# Fitting a minibinder to guanine deaminase

How can a protein grip a surface that mixes greasy side chains with polar and charged ones? This largely helical site on guanine deaminase from Saezia sanguinis poses that problem: a binder must cover nonpolar atoms without leaving polar groups short of partners.

Target sequence: MPLSSTDKRLLARAVELSATALALGNRPFGSVLGNAQGNILAEGQNDECTSADPTGHAEMNVIRRIAGLKPAQLKNATIYASGEPCAMCAAAIFWSGIRRVVFAASGQYFADLEGPSATLLPLPCAELMRHGSHTVEVIGPVADTGAETILQQAFPNQK

Starting binder, 74 residues: GDEEEQLRQLERRIERVKRRLRRTIEELREAEEGGSSDEEYEKLRSPVRELSRILAKLYIEQAQLRRRIRRQRQ

Predicted starting complex, target first:
Amino acid sequence: MPLSSTDKRLLARAVELSATALALGNRPFGSVLGNAQGNILAEGQNDECTSADPTGHAEMNVIRRIAGLKPAQLKNATIYASGEPCAMCAAAIFWSGIRRVVFAASGQYFADLEGPSATLLPLPCAELMRHGSHTVEVIGPVADTGAETILQQAFPNQK
Amino acid sequence: GDEEEQLRQLERRIERVKRRLRRTIEELREAEEGGSSDEEYEKLRSPVRELSRILAKLYIEQAQLRRRIRRQRQ
Repeated sequence: MPLSSTDKRLLARAVELSATALALGNRPFGSVLGNAQGNILAEGQNDECTSADPTGHAEMNVIRRIAGLKPAQLKNATIYASGEPCAMCAAAIFWSGIRRVVFAASGQYFADLEGPSATLLPLPCAELMRHGSHTVEVIGPVADTGAETILQQAFPNQK
Repeated sequence: GDEEEQLRQLERRIERVKRRLRRTIEELREAEEGGSSDEEYEKLRSPVRELSRILAKLYIEQAQLRRRIRRQRQ
């Protein structure tokens, strides 16, 4: 999938934030909102454990930080996520007015790592967006970002 | 072997970076709550971003090294 150099750079930043989340004891997910010029408008990382907030997903934390951005800025922005937005985050992205999503690791990859006891909402992000009243472009999974490797660090020596 | 020693050294470096990152994030939070100047706040944000980038690279290196060690044992 051809991504711009800006897309690759900002997706890499989301992956960096996933490493920070892991180091702090949270699930390893990061997210970045960027404009077409490559400026970062907001960043977020998973903080479920450190905030004691079960909705403390990386994308939710980005969206909570978009106050003051105008609708046109959001419509022309891209949200980058180290992992595929779950159904909650996909809906929040839709409501925010953001029209483009780029994600690295699939939700299925993470579900496979967590195993049979995982709590899942297995609706793919793109499928949820197809039900919306406006188009949201969803691009992913994107290979060779390091996102899957960082996810695997949460489950060391799993065979 | 040499790779197992490399892994131990890498893990120690990861722990040092994690401790510094946690401390710097706490300083940033305190600066936000205390109403620090914009200049003081920015002095803390730059190291947090750099440590985040370093840590991501170290985790990737660790995973690669662990995979090599496992392949040698299989």

Nothing here is measured; every structure and effect on binding is a model's prediction. Each design changes the binder and is compared with the reference, the best design so far.

## 1. Position 63

After Ala63Arg, does the binder hold the target more or less avidly? Far less avidly, the prediction suggests. Ala63, on the binder's second helix, grazes target Thr149 and Gln153. With arginine, no reliable bound arrangement emerges, perhaps because the gap cannot take a long, charged side chain.

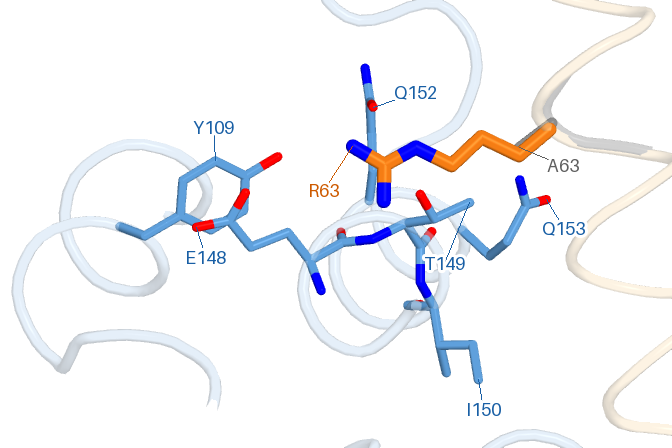
Ala63Arg overlaid on the reference pose near target Thr149 and Gln153, with the old side chain gray, the new one orange and target residues blue. These views use one predicted model apiece and draw its polar contacts as dashes; the description keeps to bonds found in a majority of the models.

## 2. Position 21

How would binding shift with Leu21Arg? It is predicted to weaken. Leu21, on the first helix, rests against target Thr20, and the variant has no dependable placement. Arginine probably brings a hard-to-bury charge to a spot suited to nonpolar packing.

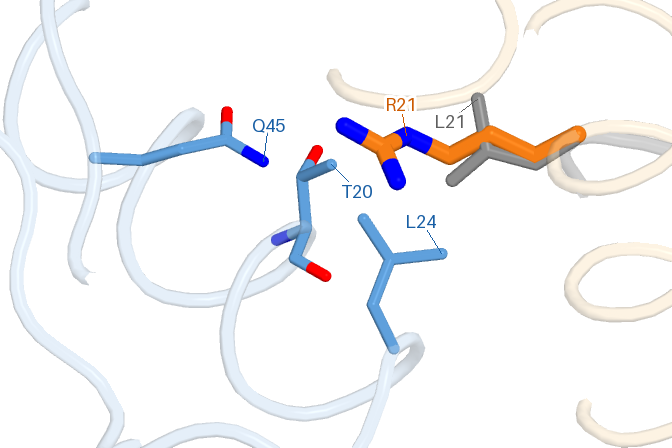
Leu21Arg overlaid on the reference pose near target Thr20 and Leu24.

## 3. Position 59

Does Tyr59Ser raise binding? It doesn't; predicted binding drops sharply. This second-helix tyrosine spans target Ala19, Leu22 and Gln153. Serine has little surface to offer in place of the ring, which may explain why the docking becomes uncertain.

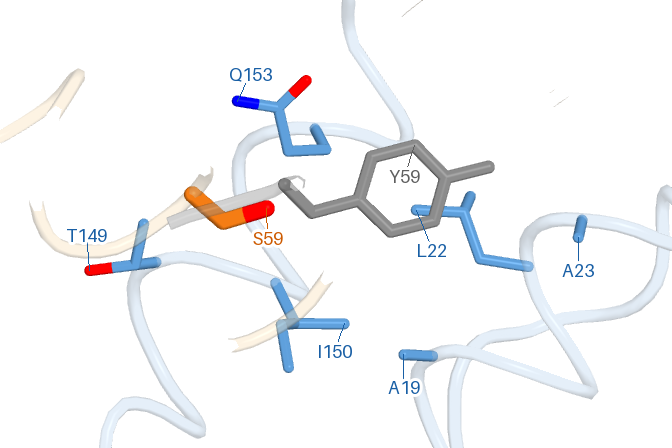
Tyr59Ser beside target Ala19, Leu22 and Gln153.

## 4. Position 67

Does Arg67Leu disrupt association? No, modelled association is essentially unaffected. Arg67 only brushes target Gln152, and leucine makes no lasting contact, so the position looks peripheral. Binder Arg22 gains packing on target Leu24, without evident benefit. The change is not kept.

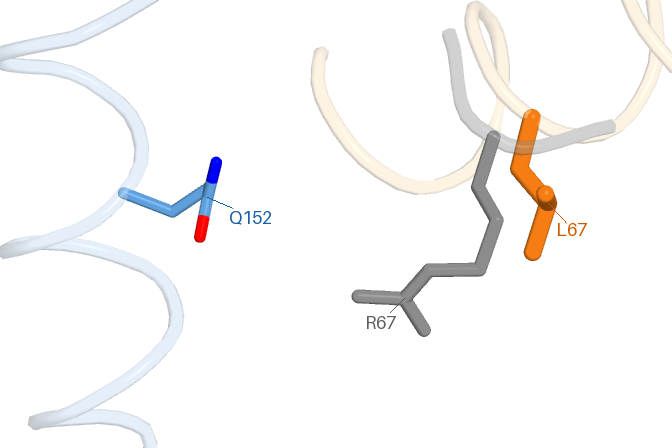
Arg67Leu near target Gln152.

## 5. Positions 21, 49 and 56

Should a design with Leu21Phe, Arg49Trp and Ala56Glu be prioritized? No, expected binding falls steeply. The original residues lie against target Thr20, Arg13 and Glu16, respectively, and the variant finds no convincing fit. Two bulky rings could crowd the interface, and the new glutamate could repel target Glu16, but their effects cannot be separated.

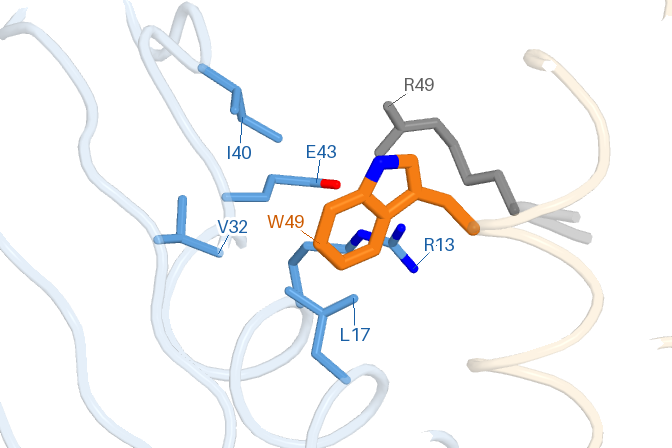
Arg49Trp overlaid on the reference pose near target Arg13 and Glu43.

## 6. Position 63

Is binding more or less avid after Ala63Gln? Less avid, by prediction. Alanine's light contact with target Thr149 and Gln153 again gives way to an uncertain complex. Glutamine is neutral and costs less than arginine, yet still loses, suggesting that size matters here.

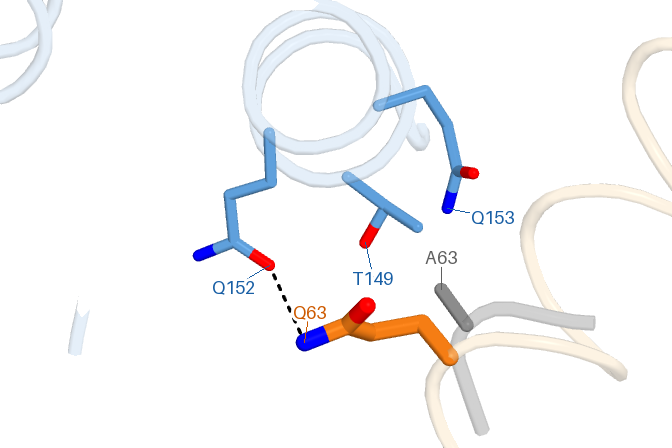
Ala63Gln near target Thr149, Gln152 and Gln153.

## 7. Position 55

What would Leu55Asn do to binding? The model expects it to weaken greatly. Leu55, on the second helix, only skims target Ala19 and Ala23, yet asparagine leaves no trustworthy pose. Such light contacts hardly explain the loss. Asparagine may sit badly beside those methyl groups or destabilize the binder's helix.

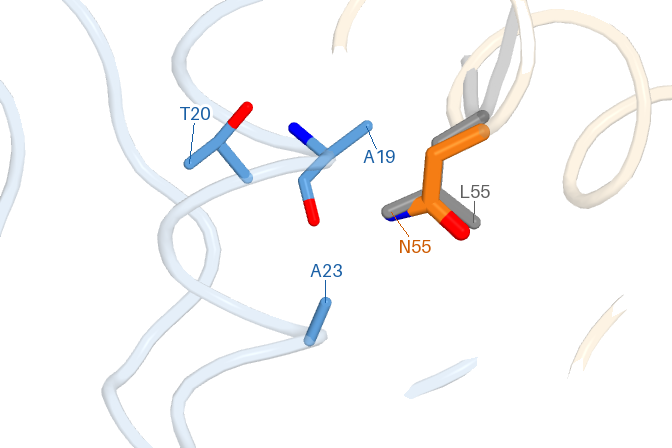
Leu55Asn overlaid on the reference pose near target Ala19 and Ala23.

## 8. Position 53

Does Arg53Ala raise binding? It doesn't; computed binding is flat. Both residues pack against target Glu16 from the second helix, so the long, positive side chain seems dispensable in this setting. The reference keeps arginine.

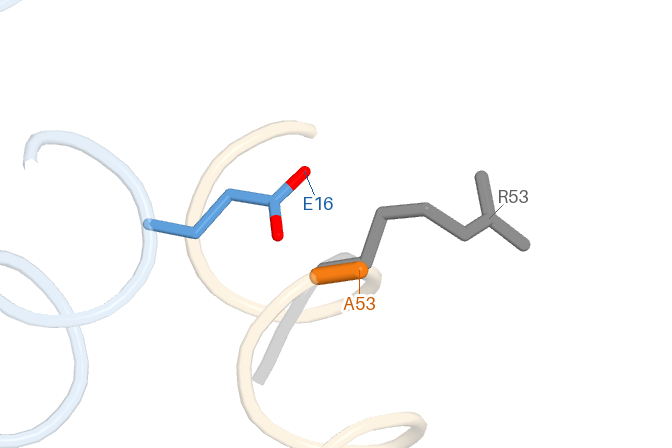
Arg53Ala beside target Glu16.

## 9. Position 70

Is association disrupted by Arg70Met? No, it is predicted to stay much the same. Arg70, near the binder's end, just reaches target Lys159, while methionine has no persistent partner. Little appears to depend on this contact, and the starting design remains the reference.

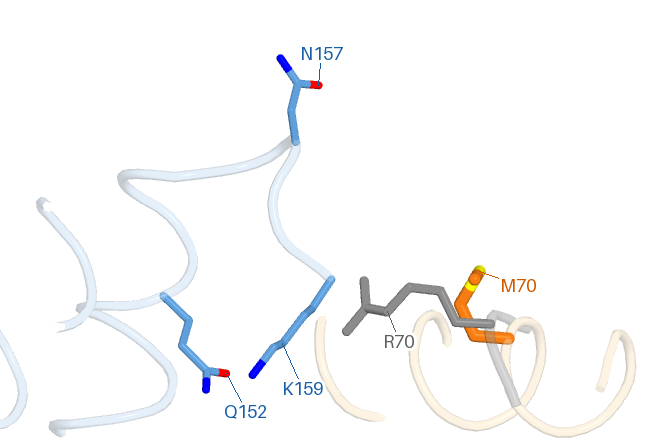
Arg70Met near target Asn157 and Lys159.

## 10. Position 25

Should Ile25Tyr be prioritized? Yes, predicted binding rises. Isoleucine on the first helix packs against target Leu24. Tyrosine keeps that contact and reaches target Gln45, packing against it and forming a hydrogen bond. A ring with a polar tip plausibly suits this mixed patch. Elsewhere, binder Tyr59 gains contact with target Ile150, while binder Arg66 loses its hydrogen bond to target Gln153. This design becomes the reference.

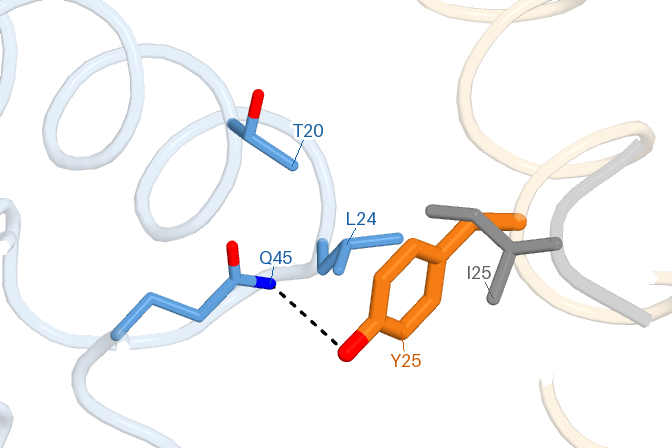
Ile25Tyr beside target Leu24 and Gln45.

## 11. Positions 18, 22 and 25

After Lys18Arg, Arg22Lys and Tyr25Glu, is binding more or less avid? Much less avid in the model, which cannot place the binder reliably. In the reference, Lys18 packs on target Ala23, Arg22 hydrogen-bonds to that residue's backbone and touches target Leu24, and Tyr25 engages target Leu24 and Gln45. Trading the ring for a charge is the most drastic change, though none is tested alone.

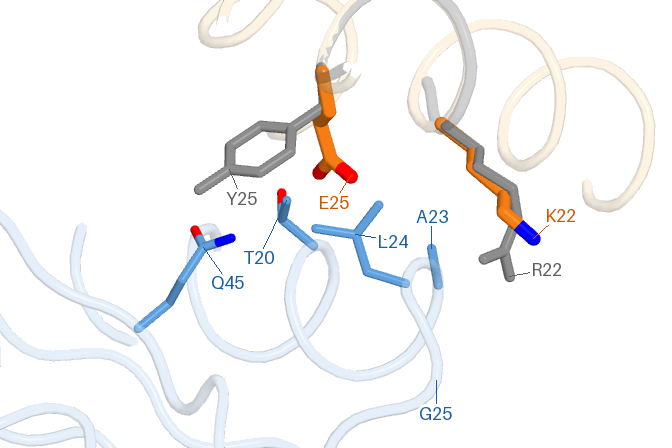
Tyr25Glu and Arg22Lys overlaid on the reference pose near target Ala23, Leu24 and Gln45.

## 12. Position 52

How would binding respond to Ser52Arg? It is expected to weaken severely. Ser52, on the second helix, hydrogen-bonds to target Thr20. Arginine yields no credible docking, probably because it is too large for such a close approach.

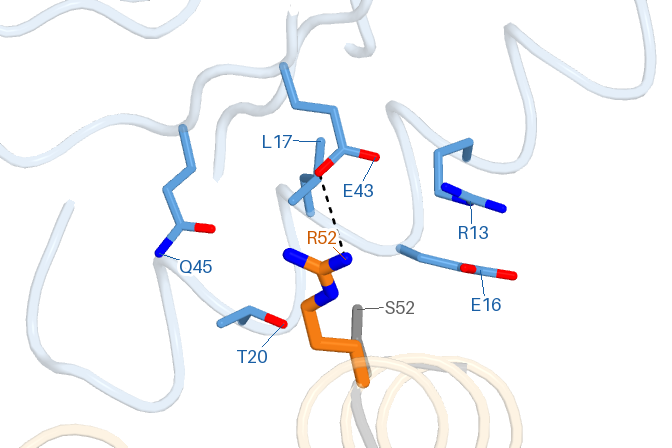
Ser52Arg near target Arg13, Glu16 and Thr20.

## 13. Position 52

Does Ser52Gly raise binding? It does, according to the prediction. Glycine gives up the hydrogen bond to target Thr20 and lightly touches target Glu16, Ala19 and Thr20. Room for the helices to settle together may be worth more than that bond. Gly52 joins Tyr25 in the new reference.

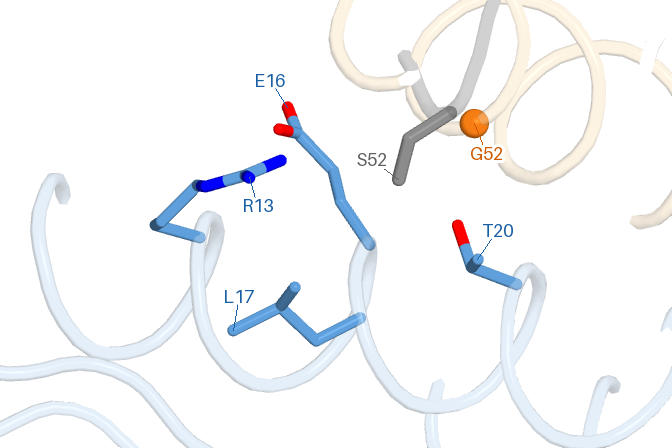
Ser52Gly near target Glu16 and Thr20.

## 14. Positions 52, 53 and 59

Do Gly52Pro, Arg53Lys and Tyr59Phe together disrupt association? No, computed association hardly moves. Proline packs against target Glu16, as does lysine, though without the salt bridge Arg53 makes there in the reference. Phenylalanine retains target Ala19, Leu22 and Gln153, loses Ile150 and adds a backbone hydrogen bond with Gln153.

Elsewhere, binder Lys18, Arg22 and Tyr25 gain packing, while Arg49 leaves target Arg13 and Ile60 leaves target Gly146. Gains and losses may cancel, and the reference stands.

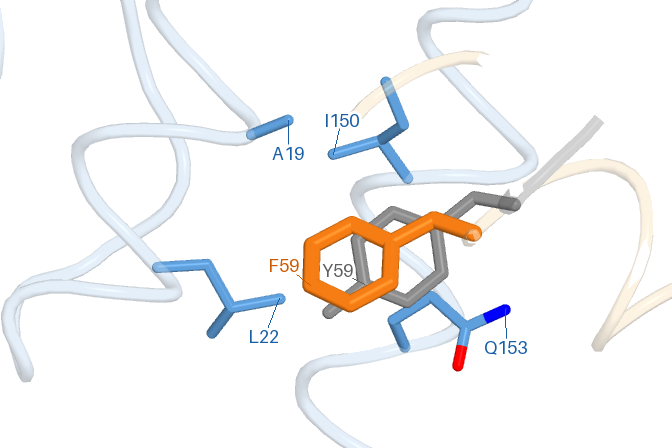
Tyr59Phe beside target Ala19, Leu22, Ile150 and Gln153.

## 15. Position 49

Does Arg49Ile deserve priority? No, modelled binding falls. In the reference, this second-helix arginine packs against the like-charged target Arg13 and forms a salt bridge with target Glu43. Isoleucine keeps the packing but loses the bridge, which may outweigh any relief from repulsion. Binder Arg53 also comes close to target Arg13, and binder Leu55 loses packing on target Ala19, though Lys18 gains it on target Ala23.

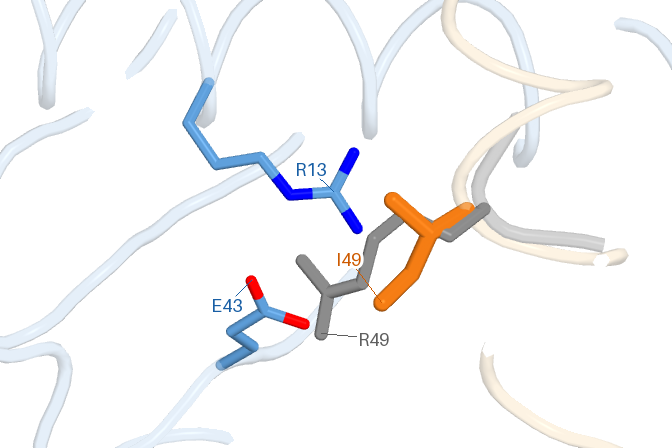
Arg49Ile beside target Arg13 and Glu43.

## 16. Positions 22, 60 and 66

Is binding more or less avid with Arg22Glu, Ile60Asp and Arg66Lys? Far less avid, the model indicates, with no well-defined complex. In the reference, Arg22 hydrogen-bonds to the backbone of target Ala23, Ile60 packs on target Gly146, and Arg66 grazes target Gln153. Glutamate cannot donate to a backbone carbonyl, and aspartate puts charge into a packing contact. Either could contribute.

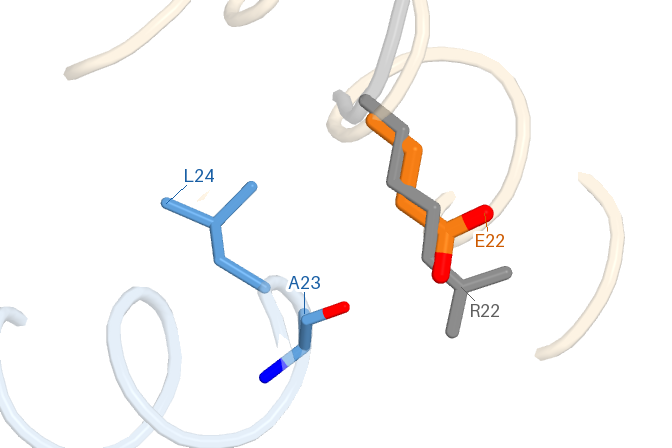
Arg22Glu near target Ala23 and Leu24.

## 17. Positions 47, 63 and 67

How would binding shift with Pro47Ala, Ala63Gly and Arg67Lys? It is predicted to strengthen. Positions 47 and 67 have no sustained target contact before or after. Ala63 brushes target Thr149, and glycine brushes both Thr149 and Gln153. Glycine may allow a closer fit, and replacing proline may steady the second helix, but the contacts don't settle the cause. All three changes enter the reference.

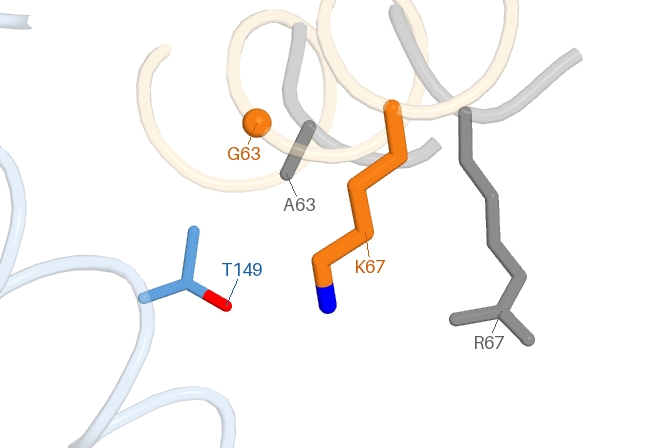
Ala63Gly and Arg67Lys, shown with target Thr149.

## 18. Positions 21, 60 and 62

Do Leu21Trp, Ile60Lys and Gln62Tyr raise binding? They don't; predicted binding plunges and the pose becomes unreliable. In the reference, Leu21 rests on target Thr20, Ile60 rests on target Gly146 and Thr149, and Gln62 just meets target Gln153. Added bulk or a buried charge could be responsible, but no single change can be blamed.

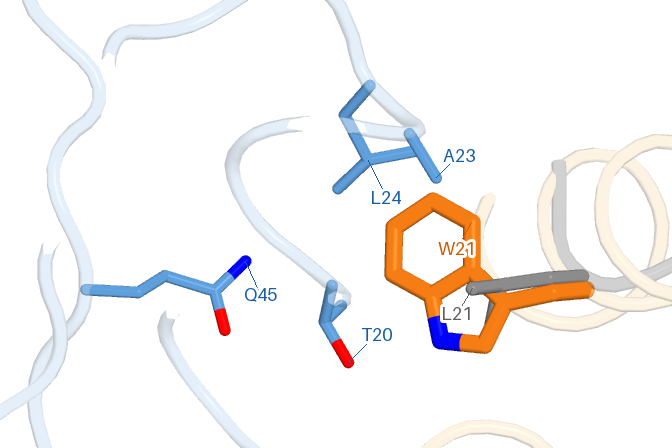
Leu21Trp overlaid on the reference pose near target Thr20, Ala23 and Leu24.

## 19. Position 43

Does Lys43Arg disrupt association? No, the model shows essentially no difference. This second-helix position keeps its positive charge, and neither side chain holds a contact with the target. The change is not kept.

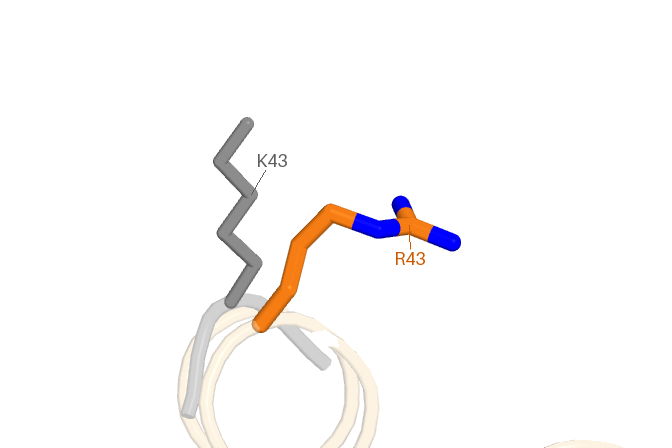
Lys43Arg, with no target residue close enough to be drawn.

## What this target wants from a binder

The best design is number 17, carrying Ile25Tyr, Pro47Ala, Ser52Gly, Ala63Gly and Arg67Lys. It has a confidently modelled interface and is predicted to bind far better than the start.

Final sequence: GDEEEQLRQLERRIERVKRRLRRTYEELREAEEGGSSDEEYEKLRSAVRELGRILAKLYIEQGQLRKRIRRQRQ

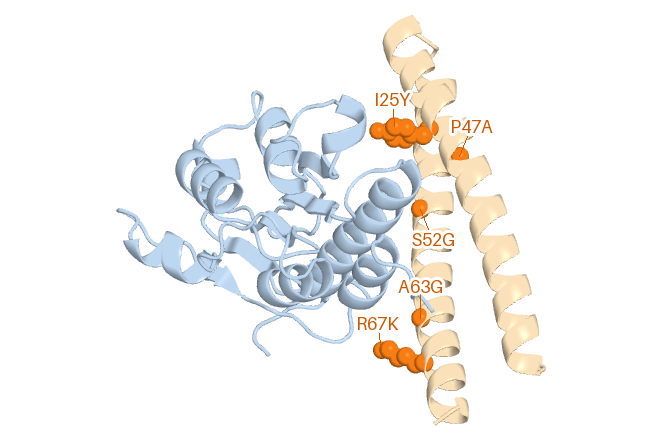
The final complex, with the target pale blue, the binder pale orange and side chains that differ from the start as orange spheres.

The predictions favor an aromatic ring at binder position 59, covering target Ala19, Leu22, Ile150 and Gln153. They also favor tyrosine at 25 against target Leu24, although its hydrogen bond to target Gln45 is absent from the final model. Leucines at 21 and 55 are worth keeping, as is, on evidence from combined changes only, Ile60 against target Gly146 and Thr149.

Binder positions 52 and 63 appear to need little or no side chain. Among the polar contacts, Arg49 is favored for its salt bridge to target Glu43. Binder Arg22 bonds to the backbone of target Ala23 and Arg53 pairs with target Glu16, though neither is shown to be essential. Positions 43, 67 and 70 tolerate the changes tried.

Above all, the predictions argue against long side chains at 52 and 63, and against polar or charged replacements for the residues that pack at 21, 55 and 59.